Mutating a minibinder against cysteine dioxygenase

The target is cysteine dioxygenase from Saccharomycetales.

Target sequence: MATKSHQRPKSISTFQDLIDSIRKHLGTPRQLESNEIDHVYLQEILKEYHSNEKEWEKYALSDPSKSYSRNGVENISCNANVLILVWQPGKSSFIHDHANAHCVMKILKGSLTEKLYKVQPLEEDENNLECFKETILHTNQVAYINDSIGLHKMVNADPNEIAVSLHLYTPPYAHLHGCSFYEEKNGKRHHVLMSKLYSWKGKKIIGINDSRVG

Starting binder sequence: SLAEEVIKEIKERHPEEYEEFEVIVEDAIERLEEAGNEKLLTKLLKMAQGGSEGLLDYIVFIRNRELN

Co-folded model of the target and the binder:
């Protein structure tokens, strides 16, 4: 049972309840920085939601031509982005950081494996990144990462079934400024700007130049 | 299309790099296709065919420039 005043056991039964709770917590027009955000509370409310596919399936657009699709669900003022990612069988992300922001992730369908990596010192020769922790996350489980914990790579290890995950990014620093990805075999860092979303609120974005959503 | 040829060549000759960085590689090439930049697409095709070291570096550089 949560001991914090804004953690209530009665409140999150639907996907919309989850979105509303995030908005209640982060929806201030004042720009919040990472150290002002209670990521433990956010993890607790994500854990409280029990995934019901009928409630989020309209957002979960699949792109079989890519390892995963990034589907926009909600922007919470200037303080958070909520995405749903659909992972093709056997596919993974690259190893990446989170631009000094919080990432709270919930598995909505299937399973994802999270591999954690430590950042190597830039002044040394490039070396293989080594996974120091591997966790299999099942439907309804929640994981949290920030850059002080490390880098991560997400893998859908199922050869036959998609996986679906919800991602809460707060503050939305990566959306604004990009993040870094790292080559596994040599640790080389690349700074990248974020791609446009595959869909917005259940509607596929057509063409790279469709700026109405982004 | 030329963009499809570039992606196919990268998949064939640089499969580990493609698998690891698929999202970045495909996004960069799709942006060049949308912009009609056949010159850069042709250069990427030649680099992929020649096994050019630094292909990923160049793709990331181009993509960041196109996004800025």
């Amino acid at each position: 049972m949560a001991t914090k005043s804004h953690q209530r056991p009665k409140s999150i039964s639907t996907f919309q309840d989850l979105i509303d709770s995030i908005r209640k917590h982060l929806g201030t027009p004042r720009q919040l920085e990472s150290n002002e955000i209670d990521h433990v509370y956010l993890q607790e409310i994500l854990k409280e939601y029990h995934s019901n596919e009928k409630e989020w399936e309209k957002y979960a657009l699949s792109d079989p031509s890519k390892s995963y699709s990034r589907n926009g669900v909600e922007n919470i003022s200037c303080n958070a982005n909520v995405l749903i990612l659909v992972w093709q069988p056997g596919k993974s992300s690259f190893i990446h950081d989170h631009a000094n922001a919080h990432c709270v992730m919930k598995i909505l369908k299937g399973s994802l494996t999270e591999k954690l990596y430590k950042v190597q010192p830039l002044e040394e020769d490039e070396n293989n990144l080594e996974c120091f922790k591997e966790t299999i996350l099942h439907t309804n489980q929640v994981a949290y990462i920030n850059d002080s914990i490390g880098l991560h790579k997400m893998v859908n290890a199922d050869p036959n079934e998609i996986a679906v995950s919800l991602h809460l990014y707060t503050p939305p620093y990566a959306h604004l400024h990009g993040c870094s990805f790292y080559e596994e075999k040599n640790g080389k860092r690349h700074h990248v700007l974020m791609s446009k979303l595959y869909s917005w609120k259940g509607k596929k974005i057509i063409g790279i130049n469709d700026s109405r959503v982004g | 299309s030329l963009a499809e040829e570039v992606i196919k060549e990268i998949k064939e000759r640089h499969p580990e790099e493609y698998e690891e960085f698929e999202v970045i590689v495909e996004d960069a090439i799709e942006r060049l296709e949308e912009a009609g930049n056949e010159k850069l697409l042709t250069k990427l095709l030649k680099m992929a065919q020649g096994g050019s070291e630094g292909l990923l570096d160049y793709i990331v550089f181009i993509r960041n420039r196109e996004l800025n």

Every structure and effect described here comes from computational prediction, and none has been measured.

1. Q: What do F21R and E22K do in the binder's second helix? A: Predicted affinity decreases. In the parent sequence, Phe21 rests against target Phe94, Phe181 and Glu183, while Glu22 touches target Lys66 and hydrogen-bonds to Ser67. The candidate cannot be placed reliably. Losing an aromatic ring or putting positive charge beside Lys66 could be responsible.

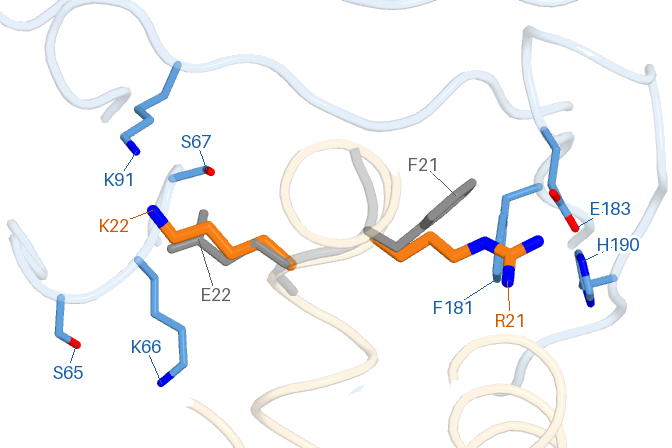
F21R and E22K overlaid on the parent's pose near target Lys66, Ser67 and Phe181, with old side chains gray, new ones orange and target residues blue. The close-ups each come from a single predicted structure, whose polar contacts are dashed; the discussion ignores those that don't recur across predictions.

2. Q: What about E22D alone? A: Predicted affinity increases greatly, and this becomes the parent sequence. Asp22 keeps the hydrogen bond to target Ser67 but leaves Lys66, and binder Ile24 loses contact with target Val192. The shorter acid may fit this target loop better, though the contacts hardly explain so large a gain.

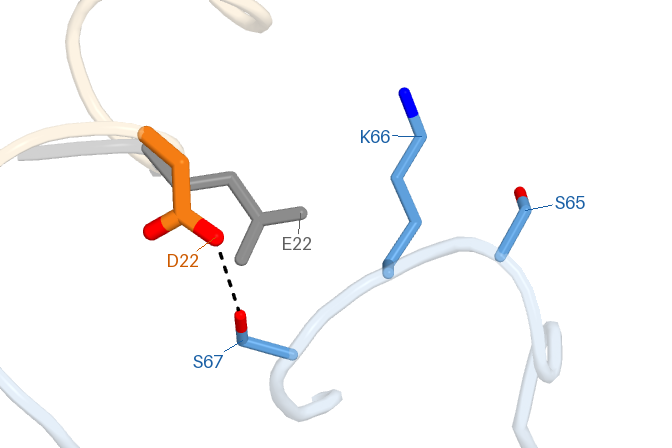
E22D beside target Ser65, Lys66 and Ser67.

3. Q: How does E30K fare, farther along helix 2? A: It is predicted to diminish binding sharply. Glu30 forms a salt bridge with target Lys66, and with lysine in its place the binding mode is uncertain. Attraction has probably become repulsion.

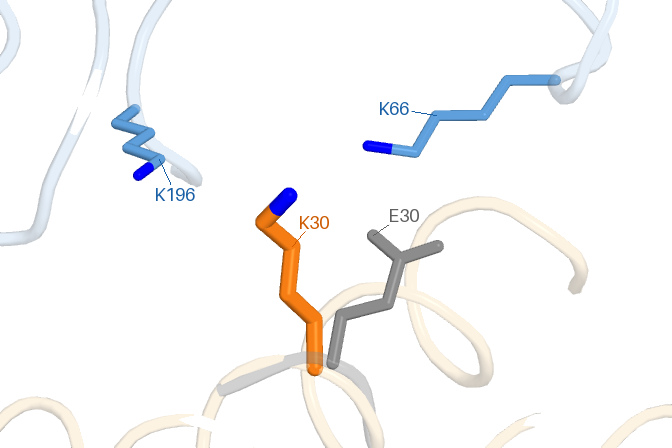
E30K with target Lys66 and Lys196.

4. Q: What follows from combining D22S, E26H, L56K and L67I? A: Predicted affinity is much lower, with no dependable pose. The parent's Asp22 hydrogen-bonds to target Ser67, and Glu26 pairs with target Lys66. Leu56, in helix 4, lies against target Phe181, Glu183 and His190, while loop residue Leu67 meets target Leu193. Any of these contacts could be the costly one to disturb.

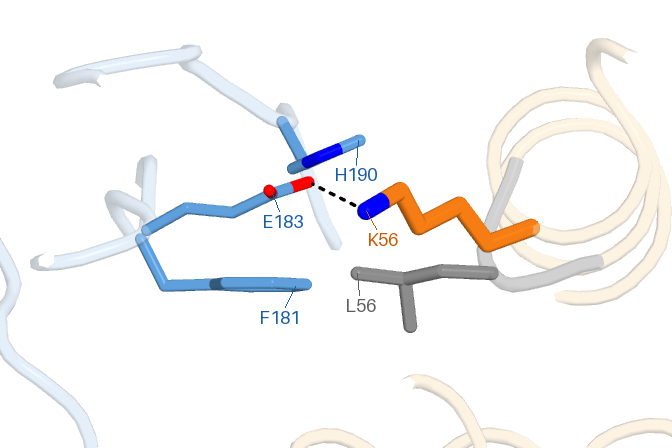
L56K near target Phe181, Glu183 and His190.

5. Q: And F21V, D22E, I24D and R63D together? A: The set is predicted to be very damaging, and its placement is unresolved. It undoes the shortening at position 22, shrinks Phe21 and removes Arg63, which hydrogen-bonds to the backbone of target Leu193. It also puts an acid where Ile24 meets target Phe94 and Phe181, a plausible penalty because burying charge is costly.

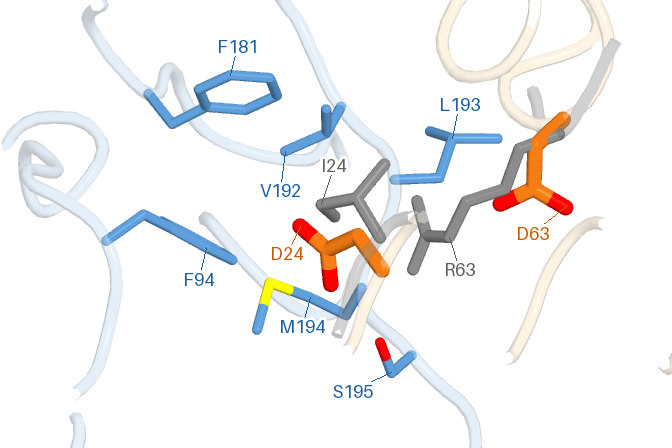
R63D and I24D overlaid on the parent's pose, with target Phe94, Phe181 and Leu193.

6. Q: Does H14M, in a binder loop, matter? A: Predicted affinity decreases steeply. Neither histidine nor methionine touches the target consistently, so the contacts offer no explanation. An effect on the binder's own fold is possible.

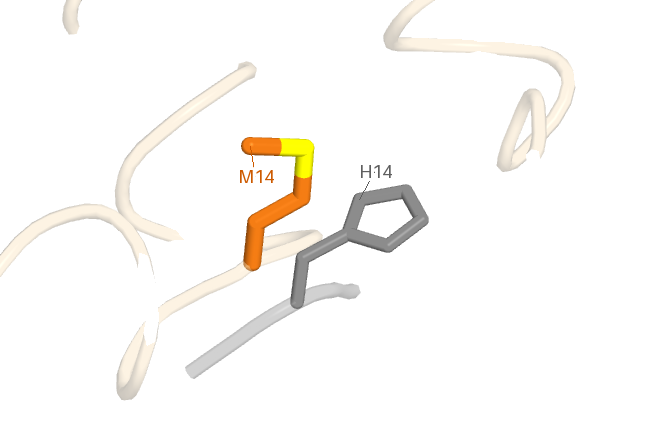
H14M, with no target residue near enough to draw.

7. Q: What happens with E26D in helix 2? A: Predicted affinity is lower. Glu26 makes a salt bridge to target Lys66, whereas Asp26 merely touches it. Binder Glu34 gains contact with target Ile208, but the shorter acid apparently lacks the reach this position needs.

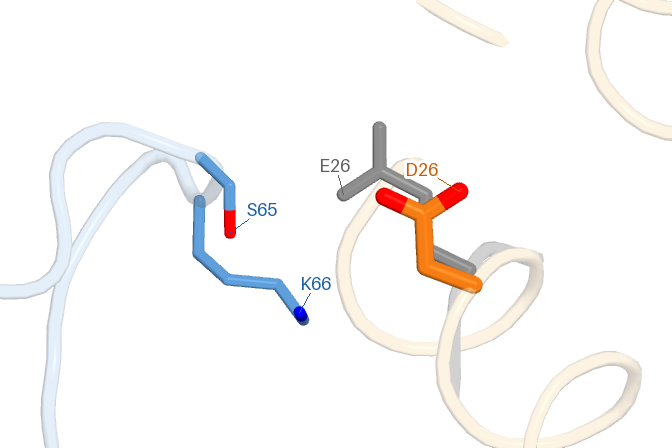
E26D beside target Ser65 and Lys66.

8. Q: How does the binder respond to D27N and D57L? A: The pair is predicted to diminish binding substantially, leaving no trustworthy pose. Asp27 only grazes target Ser195, while Asp57, in helix 4, forms a salt bridge with target Lys188. Leucine cannot do that, which makes D57L the likelier but unproven cause.

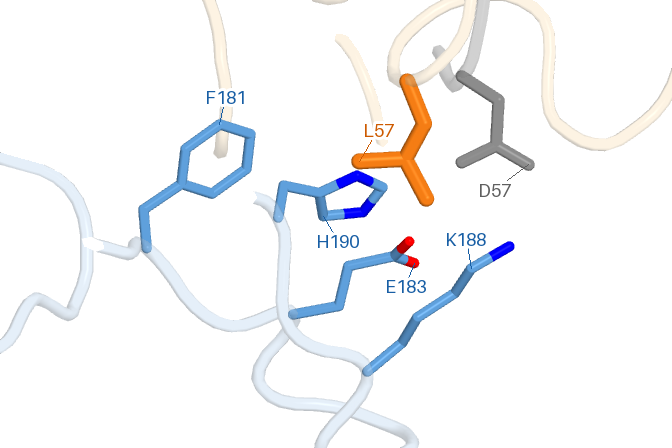
D57L overlaid on the parent's pose near target Lys188 and His190.

9. Q: What is the effect of V23A with L67R? A: Predicted affinity decreases by a wide margin, and the arrangement of the complex is unclear. Binder Val23 normally leans on target Tyr68, and binder Leu67 on target Leu193. Shrinking one and charging the other may weaken both hydrophobic contacts.

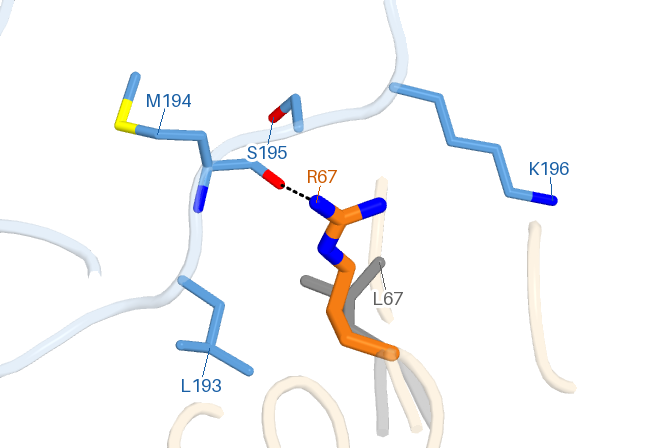
L67R near target Leu193 and Lys196.

10. Q: What does D57S do on its own? A: It is predicted to be damaging. The salt bridge to target Lys188 becomes a hydrogen bond, and a new bridge from binder Glu16 to target Lys185 does not compensate. Lys188 seems to prefer a charged partner.

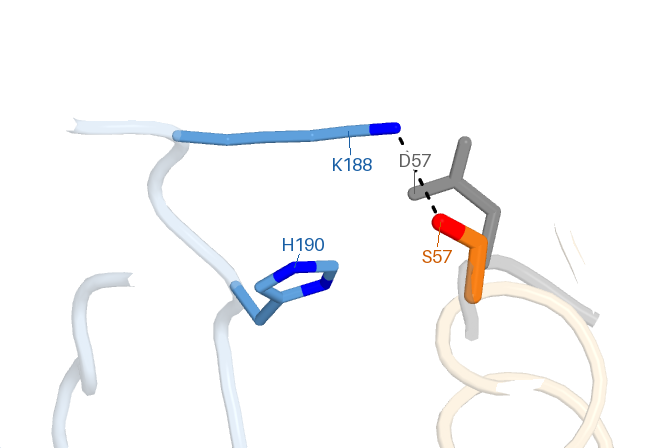
D57S with target Lys188 and His190.

11. Q: How do K46R in helix 3 and R63L in helix 4 perform? A: Together they are predicted to boost binding, and both enter the parent sequence. Position 46 makes no lasting target contact with either residue. Position 63 trades its hydrogen bond to the target Leu193 backbone for hydrophobic contact with Val192, and binder Asp27 now touches target Lys196. That packing may help, but neither mutation is tested alone.

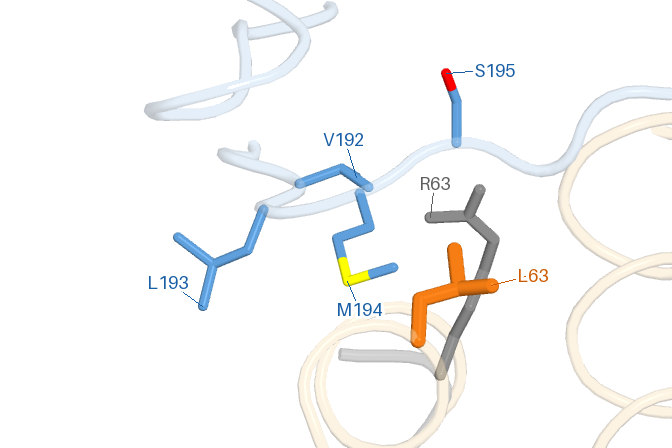
R63L beside target Val192 and Leu193.

12. Q: What does V23I change in helix 2? A: It is predicted to be tolerated, with about the same affinity, so the parent sequence stays. Ile23 retains the contact with target Tyr68 and adds Ser67, while binder Glu26 gains a salt bridge to target Lys66. There seems to be room for an extra carbon but little reward.

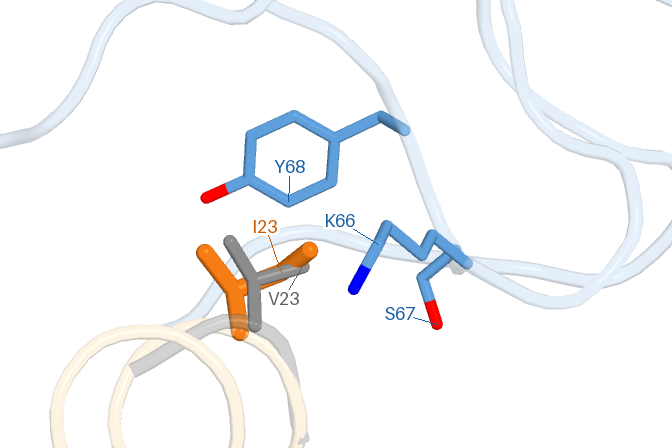
V23I with target Lys66, Ser67 and Tyr68.

13. Q: Where does E20A lead? A: Predicted affinity is lower. Glu20 hydrogen-bonds to the backbone of target Glu184, despite that residue's matching charge. Ala20 only brushes target Phe94, and binder Glu34 picks up target Ile208. The hydrogen bond appears to be worth more than the repulsion costs.

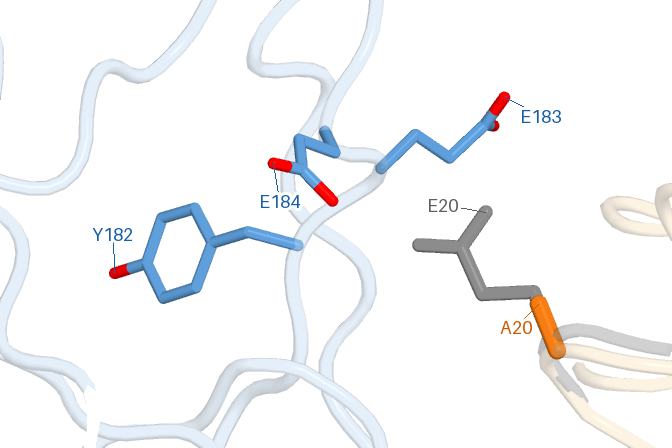
E20A near target Glu183 and Glu184.

14. Q: What comes of F21W, D27S, E30D and L56M? A: Predicted affinity decreases markedly. Compared with phenylalanine, Trp21 loses target Phe94, keeps Phe181 and Glu183, and adds Tyr182 and His190. Ser27 lets go of target Lys196, Met56 loosens the contact with target Glu183 and His190, and Asp30 preserves the bridge to target Lys66. The losses may add up, but no single mutation can be blamed.

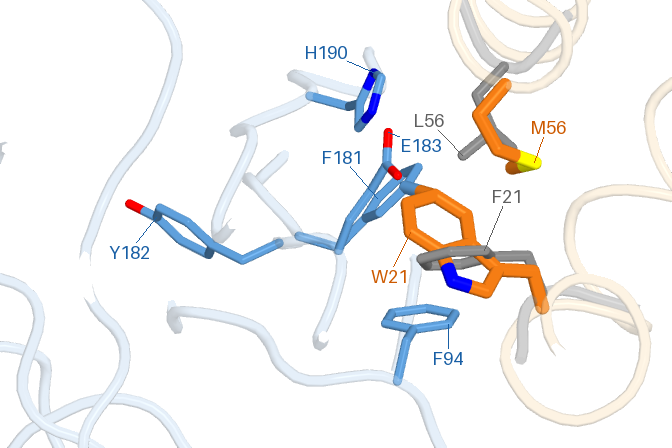
F21W and L56M among target Phe94, Phe181, Glu183 and His190.

15. Q: And L56W by itself? A: This is predicted to diminish binding. Leu56 sits against target Glu183 and His190, which the larger tryptophan scarcely reaches. Binder Asp22 also loses its hydrogen bond to the target Ser67 backbone, and binder Glu26 its contact with target Lys66, suggesting that the bulky ring shifts the binder.

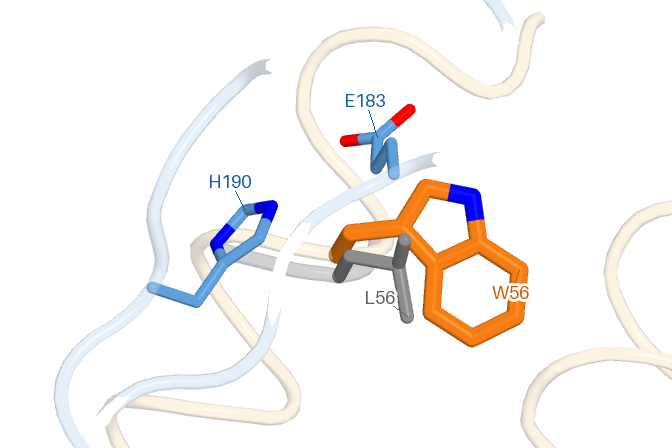
L56W with target Glu183 and His190.

16. Q: How do E20K and E33K fare in helix 2? A: Predicted affinity is far lower, and the candidate has no reliable orientation. Glu33 has no persistent target contact, but replacing Glu20 removes the acid that accepts a backbone hydrogen bond from target Glu184. Lysine cannot fill that role, although either mutation may contribute.

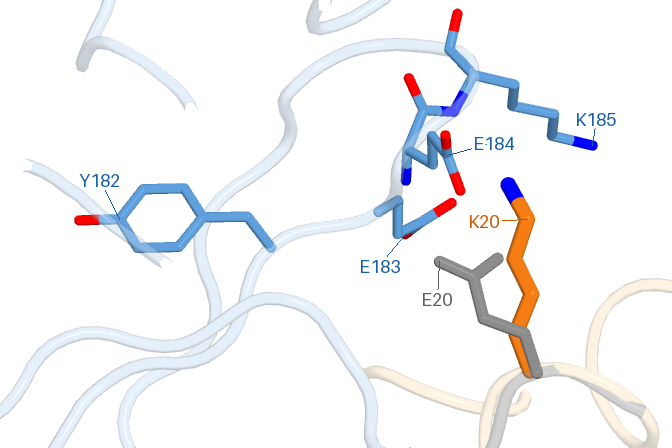
E20K overlaid on the parent's pose near target Glu183, Glu184 and Lys185.

17. Q: What about E17L, E33Q, E34R and D57E? A: The combination is predicted to be advantageous and is carried forward. Leu17 removes a negative charge near target Glu183 and, like position 33, makes no stable contact. Position 34 gives up a salt bridge to target Lys196 and contact with Gly207. Arg34 instead lies against target Ile206 and hydrogen-bonds to the Ile205 and Ile206 backbone, despite the nearby positive Lys196. Glu57 keeps the bridge to target Lys188 and adds His190, while approaching the acidic Glu183. The new contacts may outweigh the repulsions, but the credit cannot be divided.

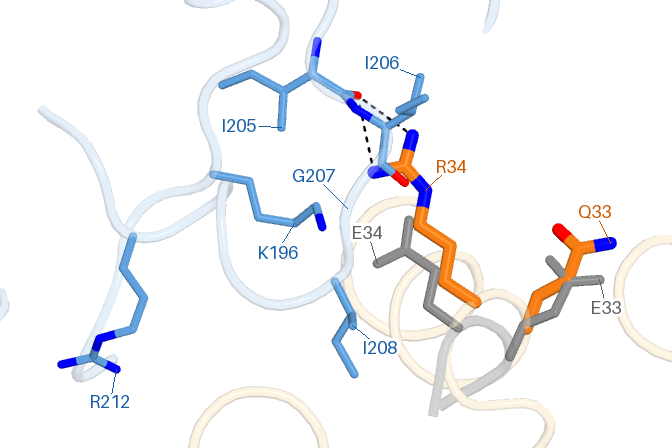
E34R and E33Q near target Lys196, Ile205 and Ile206.

The best design carries E17L, E22D, E33Q, E34R, K46R, D57E and R63L. Its predicted affinity is much higher than the starting binder's, and its interface is modelled with confidence.

Final binder sequence: SLAEEVIKEIKERHPELYEEFDVIVEDAIERLQRAGNEKLLTKLLRMAQGGSEGLLEYIVFILNRELN

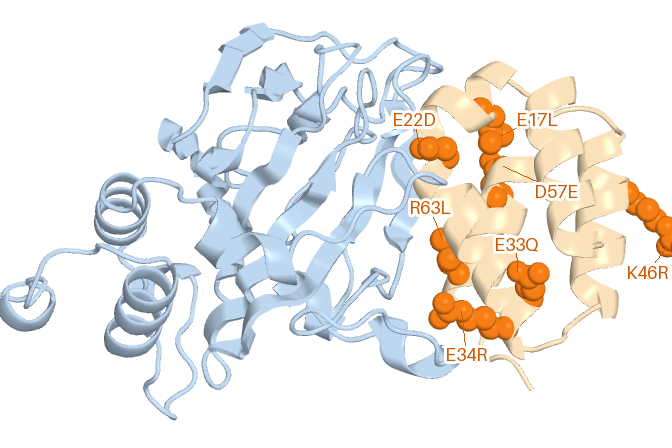
The final complex, with the target pale blue, the binder pale orange and side chains that differ from the start as orange spheres.

What does this target want? The predictions favor acids on helix 2 facing the target's Lys66 and Ser67 loop: a short Asp22, longer Glu26 and Glu30, and Asp27 alongside. They also favor Glu20 at the target Glu184 backbone and an acid at binder position 57 for target Lys188.

The modelled hydrophobic contacts come from binder Phe21, Ile24, Leu56 and Val60 around target Phe94, Phe181 and His190, with valine or isoleucine at 23 against target Tyr68. Binder Arg34 and Asn64 supply hydrogen bonds to the target backbone. Arg34 and Leu63 are favored only as parts of combinations, and Leu63's contact with target Val192 does not persist in the final model.

The predictions argue against positive charge facing target Lys66, removing the acids at binder positions 20 and 57, shortening Glu26 or putting tryptophan at 56. They also favor keeping binder His14 over methionine, even though it makes no steady contact with the target.